The problem at this site was to fill a greasy, aromatic pocket while satisfying the charged and polar groups around its rim. A binder that offered only oil would leave the rim's acids unanswered, and one that offered only charge would leave the pocket empty. The target was 2,5-diamino-6-ribosylamino-4(3H)-pyrimidinone 5'-phosphate reductase from the Sordariomyceta, a fungal enzyme of riboflavin biosynthesis. The complexes were modeled and the binding outcomes predicted from those models; nothing here was measured.

Target sequence: MRRVRYNAAISLDGFIASPDGSTDWIVEDTSIDFDALYAQFDIYIMGRKTYEVVTSHGDFNPLGSKAKENVIVVSREMKQEEYPNITILQNGFIDTIRRLKSQDGKDIWFMGGGQLAAPLLEAGLIDTFEMAIMPAVLGKGIKMIAESDKTDKAGYSLDLTGLEKLDKSGIVILKYAVRYGK

The binder was a 69-residue miniprotein, a short N-terminal loop followed by helices.

Starting binder sequence: KLRRFFYTKMTRILYEFVEEMEELRKKHPGGGTEEALKIIEKYLKKAKENLSEKDFEEFYEKLLRHAKQ

A model of the two together, with the target as the first chain:
Amino acid sequence: MRRVRYNAAISLDGFIASPDGSTDWIVEDTSIDFDALYAQFDIYIMGRKTYEVVTSHGDFNPLGSKAKENVIVVSREMKQEEYPNITILQNGFIDTIRRLKSQDGKDIWFMGGGQLAAPLLEAGLIDTFEMAIMPAVLGKGIKMIAESDKTDKAGYSLDLTGLEKLDKSGIVILKYAVRYGK
Amino acid sequence: KLRRFFYTKMTRILYEFVEEMEELRKKHPGGGTEEALKIIEKYLKKAKENLSEKDFEEFYEKLLRHAKQ
């Protein structure tokens, strides 16, 4: 069994990027042990724009050495033959992710973005939100979960599972488990 | 500049090495071999002291690629 963990940096007001896609407001804090964090995952799932940000890091791309079957990009526009070193999912990504969750392994890092987060949450597939809340308010930008016409008035309840203040940066690490079926 | 928030120790050390080498190349276009060797030795030592053997091997391969230009 695997958990799908939405792990990302966000502004206090819930954005993952400025309107132009900039992340200049994301501060560094070296007290976060990313080696330990990456070790908890063996599958990485993201949308096209998140993939473009990750690959823009070149040799600093943390996913560059991962196996093709473990780096999954959901996109209607990207063609598998053009991306031989990763796995492209177009249709049927909900069923594929559900199958991955039922298999033995480490956890699934859902890296974003907001357009992909919405259908995953609606399908009951996001198990946790694990957010580094930056000491910043953007006012507008790209939401961590995009608005959906199918989203009703009712939201989702969360159970607090982790909280840590990082004194050097003022970042708050906040972890919630999603409660489904209420 | 690239976002470093999600960097591992190996990636941060490599990033620092690349930045220092790029600054050297700006100051000494076509030169600076002795200074480049000092930077390489500095970061090999830092990496050896802070990284696992596996991560050091990955760092070393990438360092050599960046050192060649």

On the target, F34, L37 and Y38 came from helices, and A9, W109, A132 and I171 from strands. Around them ran loops carrying T23, E28, D59, F60, P62 and S65, with D35 at the helical edge. The binder's loop, residues 2 to 8, entered this region with F5 and F6 in the greasy part. Its first helix lay along target F60, and its third helix reached target D59 through K62, R65 and H66.

The first mutant combined R3Q, F6T and Y7F, all in the binder's loop. R3 had formed a salt bridge with target D24 and hydrogen bonds to the backbone of T23 and D24. F6 had rested against target A8, F34 and W109, and Y7 had hydrogen-bonded to target H57 and touched F60. The mutant was predicted to bind about as well as the start, which remained the best design so far. Q3 kept only I26, T6 only F34, and F7 only F60. So many lost contacts would suggest a poorer binder, and the model does not show what made up for them.

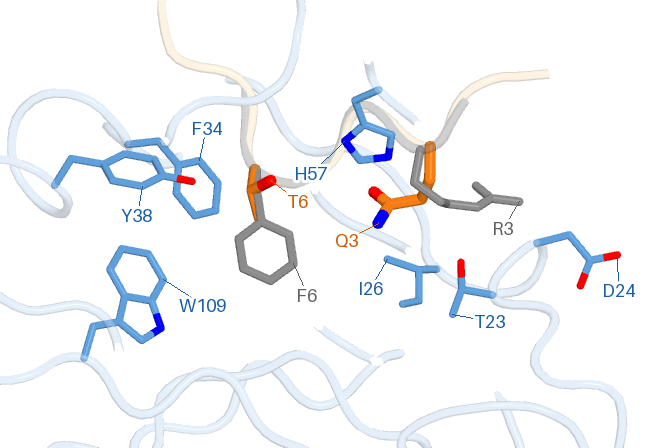
Close-up of R3Q and F6T, with target residues T23, D24, I26, F34, Y38, H57 and W109; the old side chains are gray, the new ones orange and the target's residues blue. In every panel, a dashed line is a polar contact in that particular model; the text follows the consensus of the predictions, so the two can differ.

The next mutant carried L2Y, F6L and T8D in the same loop. L2 had sat against target H57, F6 against A8, F34 and W109, and T8 against D35 and Y38. This was a poorer predicted binder, and none of the three was kept. The model gave no reliable placement for the new side chains. One plausible contributor was charge, since T8D set an acid beside the target's own acid, D35, but the three substitutions were not separated.

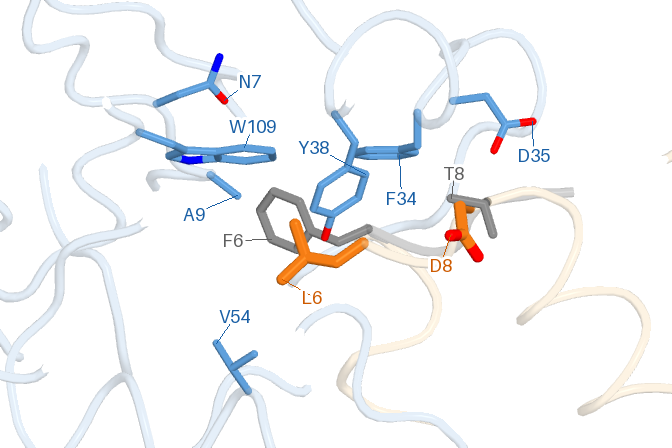
Close-up of F6L and T8D, with target residues including N7, F34, D35, Y38 and W109.

Attention moved to the helices with V18L, D55E and K62L. V18, on the first helix, had touched target F60. On the third helix, D55 had stood near target D35, an acid facing an acid, while K62 had hydrogen-bonded to the backbone of D59. The predicted effect was negative, and the best design so far was unchanged. Without a trustworthy pose, the new contacts could not be read. K62L removed a positive charge close to an acidic residue, which may have hurt, though the blame could not be assigned.

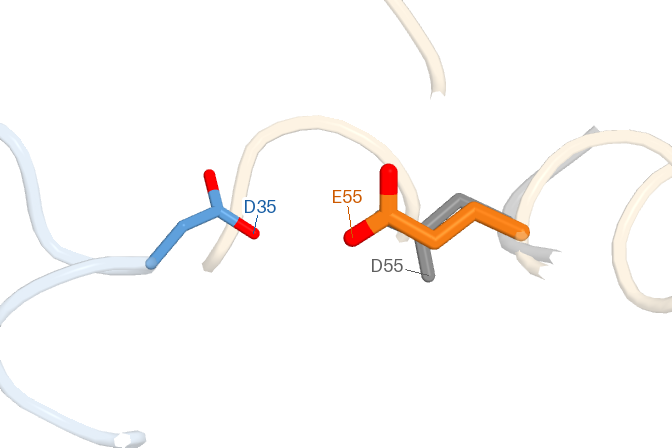
Close-up of D55E beside target residue D35.

T8G was tested alone. The loop threonine had lain against target D35 and Y38. The mutant was a far poorer predicted binder, so T8 stayed. Its pose was too uncertain to describe, but glycine has no side chain to fill that space, which probably accounts for at least part of the loss.

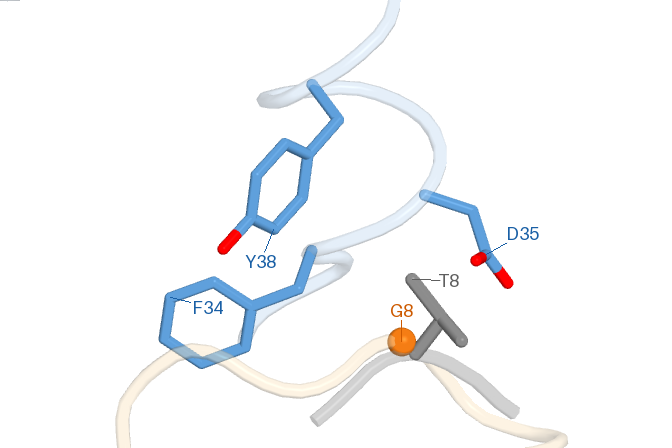
Close-up of T8G, with target residues F34, D35 and Y38.

R3K, also alone, exchanged one positive side chain for another at the loop position that had bridged to target D24 and bonded to the backbone of T23 and D24. The prediction barely moved, and R3 was retained. K3 still lay against T23 and D24 and hydrogen-bonded to the backbone of D24. Keeping the positive charge near an acid likely preserved enough of the interaction.

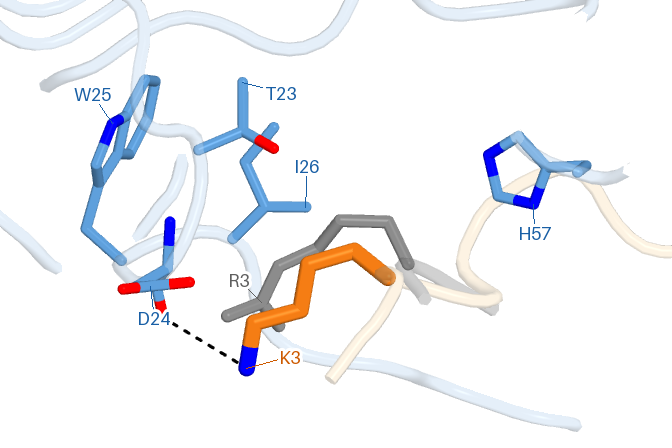
Close-up of R3K, with target residues T23, D24, W25, I26 and H57.

R4L replaced the neighboring arginine, which had made a salt bridge with target E28. Again the mutant was predicted to bind about equally well, and R4 was kept. L4 turned to target H57 and F60, while the R3 salt bridge with D24 and Y7's contacts with H57 disappeared. New nonpolar contact may have offset the lost charge pairing.

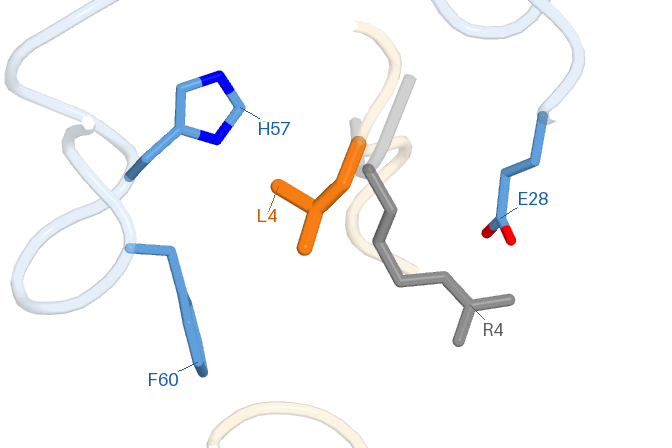
Close-up of R4L, with target residues E28, H57 and F60.

R12V was a single substitution on the first helix, where the arginine had lain along target T30. It gave a poorer predicted binder and was dropped. The new pose could not be trusted in detail. Valine is shorter and uncharged, so it may simply have given up the arginine's reach at this edge.

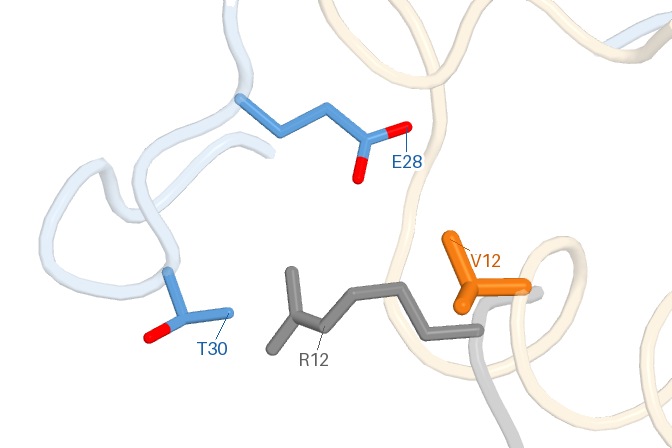
Close-up of R12V, with target residues E28 and T30.

R3W then put a large aromatic side chain where R3 had held target T23 and D24. The mutant was predicted to be on a par with the best design so far, which stood. W3 left the acidic edge and settled among target V53, V54, H57, P62 and M111, while L2 gained contact with I26. Greasy contact probably compensated for the lost polar ones.

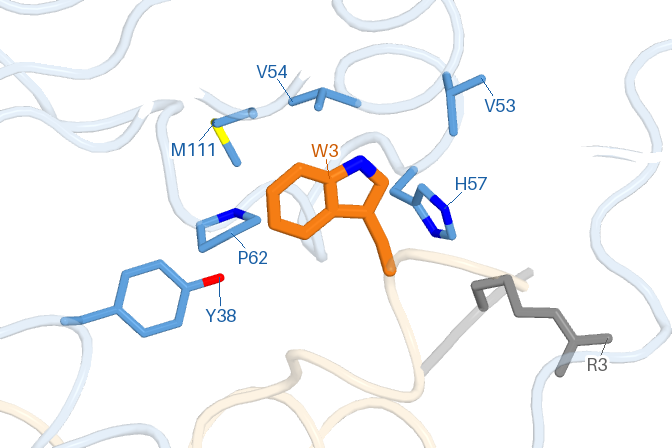
Close-up of R3W, with the old binder laid onto the new pose and target residues Y38, V53, V54, H57, P62 and M111 drawn.

The following mutant joined F6Y and Y7M in the loop with E58Y on the third helix. F6 had rested against target A8, F34 and W109, Y7 had bonded to H57 and touched F60, and E58 had made no lasting contact. This was a far better predicted binder, and all three substitutions were carried forward. Y6 still touched F34 and W109 and added a hydrogen bond to the backbone of A9. Y58 bonded to the backbone of D59 and lay against G64 and S65, whereas M7 only grazed F34. Tyrosine offers both an aromatic ring and a polar hydroxyl, which seems to suit this mixed surface, but the gain belonged to the set.

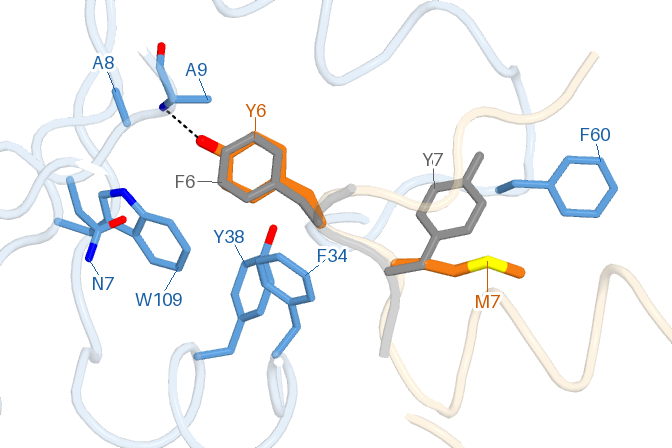
Close-up of F6Y and Y7M, with target residues N7, A8, A9, F34, Y38, F60 and W109.

From that new background came R4N, T8K and Y58Q. R4 now made a hydrogen bond through its own backbone to target E28 and lay against it, T8 touched Y38, and Y58 held the D59 backbone, G64 and S65. The mutant was a far poorer predicted binder and was set aside. No firm contacts emerged for the replacements. Glutamine lacks tyrosine's aromatic ring, a likely loss at position 58, but it was not tested alone.

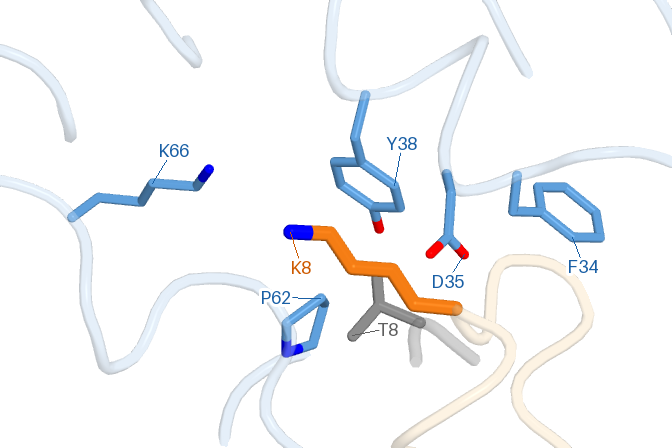
Close-up of T8K, with target residues F34, D35, Y38, P62 and K66.

R4Q, V18E and Y58L came next. R4 and Y58 had the contacts just described, and V18 lay against target F60. The predicted effect was strongly negative, leaving the best design so far in place. The modeled interface was again unreliable. V18E put a charge where a nonpolar residue had met an aromatic one, and Y58L removed a hydroxyl; either may have contributed.

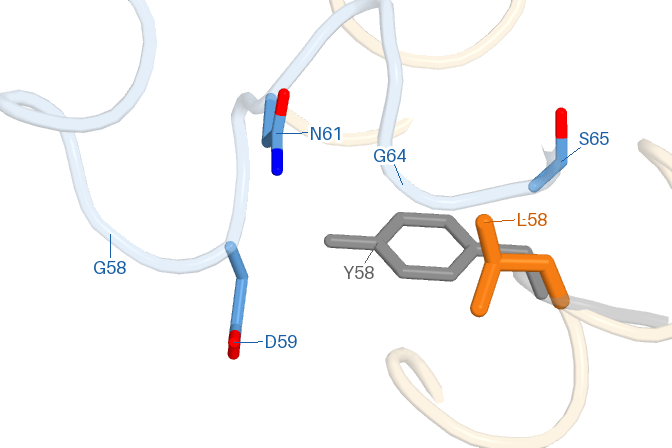
Close-up of Y58L, with the variant laid onto the earlier design's pose and target residues G58, D59, N61, G64 and S65 drawn.

K9T stood alone at the start of the first helix. K9 had touched target D35 and hydrogen-bonded to it through the binder's backbone. This mutant was a better predicted binder, and T9 was carried forward. It kept the backbone bond and added one from its side chain to D35. That extra bond may have outweighed the contacts lost elsewhere: F5 with M134, and Y6 with F34 and the backbone of A9.

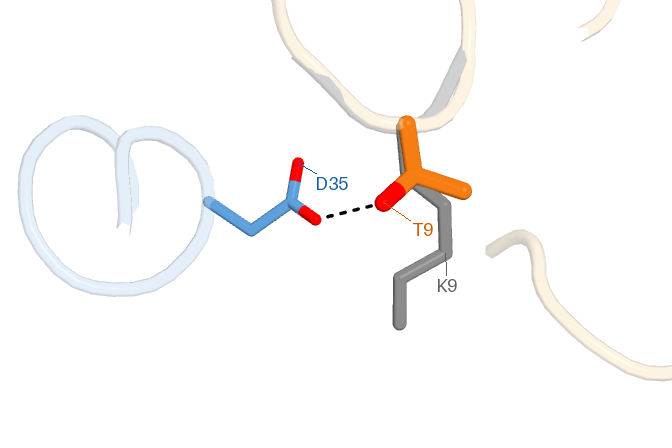
Close-up of K9T beside target residue D35.

L2I, R3Q and M10L were then combined. L2 had touched target H57 and F60, R3 had bonded to the backbone of T23, and M10, on the first helix, had lain against P62 and S65. The result was a poorer predicted binder, and none was adopted. I2 kept both contacts of L2, and Q3 bonded to T23 through both its backbone and its side chain. L10 only brushed S65, so the weakened contact at position 10 is a reasonable suspect, not a proven one.

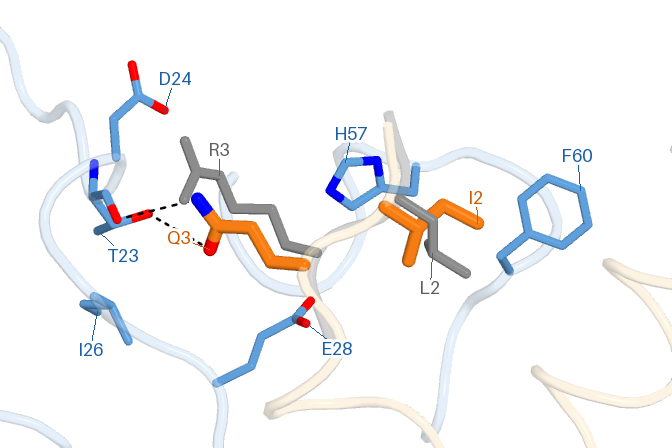
Close-up of R3Q and L2I, with target residues T23, D24, I26, E28, H57 and F60.

Another triple mutant held Y6F, Y15R and D55G. At this stage Y6 made only light contact with target Y38 and P62, Y15 lay against F60, and D55 hydrogen-bonded to S65. The mutant was a far poorer predicted binder and was discarded. F6 moved against P62 and M111, and R15 still covered F60. G55 merely skimmed S65, M10 lost P62 and S65, and Y58 gained D59. Losing the D55 hydrogen bond probably mattered, but the three effects could not be divided.

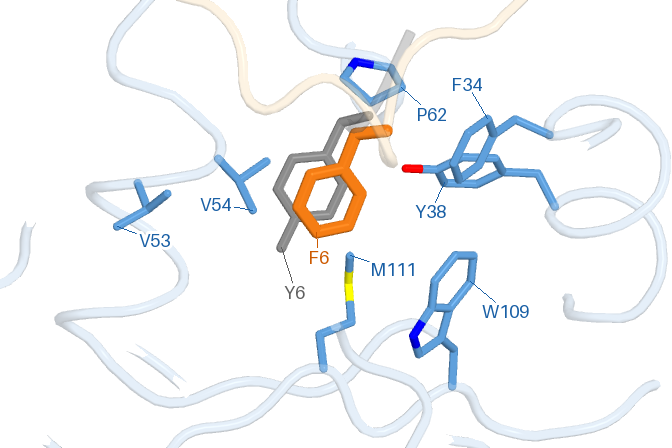
Close-up of Y6F, with target residues F34, Y38, V53, V54, P62, W109 and M111.

T11A trimmed a first-helix side chain that had touched target F60, N61 and P62. The mutant was a better predicted binder, and A11 was carried forward. A11 kept only F60, and M10 lost P62 and S65. Elsewhere, F5 regained M134, and Y6 bonded to N7 and the backbone of A8. The smaller side chain may have allowed the loop to fit better, though this is an inference.

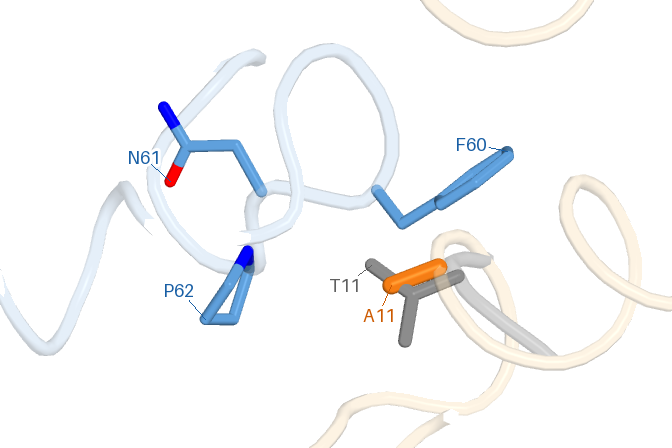
Close-up of T11A, with target residues F60, N61 and P62.

R3K, R4L and K68N were tried together. R3 had hydrogen-bonded to target T23, R4 had bonded to E28 through its backbone, and K68, near the C-terminus, had no lasting contact. The prediction was essentially level, so the best design so far was left as it was. K3 bonded to the backbone of I26, L4 kept its backbone bond to E28, and N68 remained without a partner. That retained backbone bond, which does not depend on the side chain, may help explain the small change.

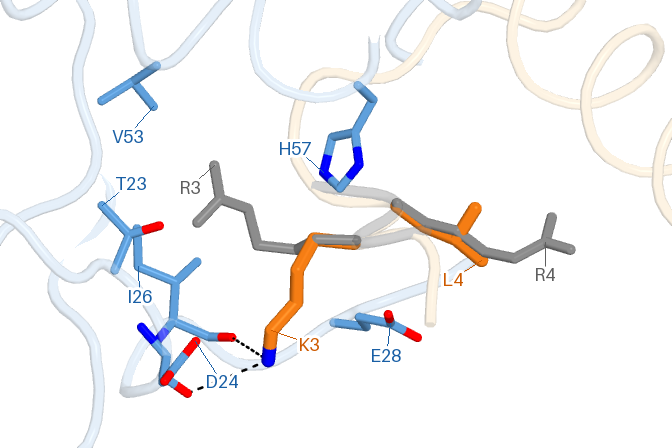
Close-up of R3K and R4L, with target residues T23, D24, I26, E28, V53 and H57.

D55T isolated the third-helix position whose aspartate had hydrogen-bonded to target S65. It was a far poorer predicted binder, and D55 was kept. The new pose was not dependable. Threonine is polar but uncharged, so the loss suggests that polarity alone was not enough here.

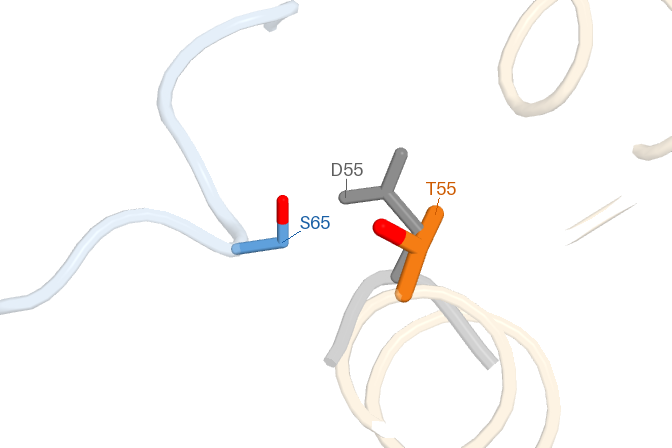
Close-up of D55T beside target residue S65.

R3K was also tested by itself in the current background, where R3 had hydrogen-bonded to target T23. This time the mutant was a far poorer predicted binder, and R3 remained. K3 bonded to the backbone of D24 and touched H57, but Y6 lost its bonds to N7 and the A8 backbone and its contact with A8. Those losses may explain the drop. They do not explain why the same substitution had been harmless earlier, or when joined with R4L and K68N.

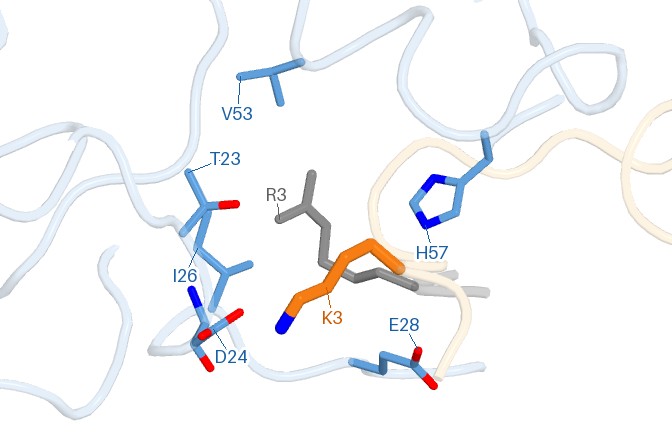
Close-up of R3K, with target residues T23, D24, I26, E28, V53 and H57.

The best design overall was therefore the one carrying F6Y, Y7M, E58Y, K9T and T11A, predicted to bind far better than the start.

Final binder sequence: KLRRFYMTTMARILYEFVEEMEELRKKHPGGGTEEALKIIEKYLKKAKENLSEKDFEYFYEKLLRHAKQ

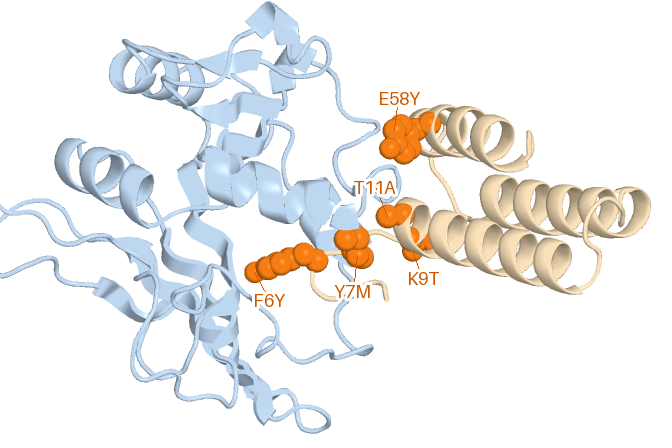
The whole final complex, with the target pale blue, the binder pale orange and the side chains that differ from the start shown as orange spheres.

The predictions favor a binder that puts aromatic side chains into the pocket and matches the polar rim with small or well-placed polar groups. F5 filled the space among target A9, I26, I32, F34, A132 and M134; it was never varied, so its value is inferred from contacts alone. At position 6, tyrosine is favored for joining ring contact with F34, L37 and W109 to hydrogen bonds with N7 and the backbone of A8 and A9. The evidence came from combined substitutions, and one mutant with threonine there held level.

Near target D35, a small polar side chain is favored at position 8, where glycine alone was very costly and mutants with aspartate or lysine also fared poorly. Threonine at position 9 has clearer support, having been tested alone. Along target F60, the first helix appears to want compact, nonpolar residues at positions 11 and 18, with the case for 18 resting on combinations.

On the third helix, aspartate at position 55 is favored opposite S65, and tyrosine at 58 beside D59, G64 and S65, though 58 was never isolated. K62, R65 and H66 answer the acid D59; only K62 was varied, in a losing combination, so keeping these positive or polar groups is a cautious choice. Position 3 depends on its surroundings: several replacements were tolerated early, yet lysine alone was harmful in the final background, so arginine is the safer choice there. At position 4, leucine cost little, while asparagine and glutamine appeared only in losing mixtures.

The main things to avoid are an acid facing D35, an empty position 8, and the loss of D55.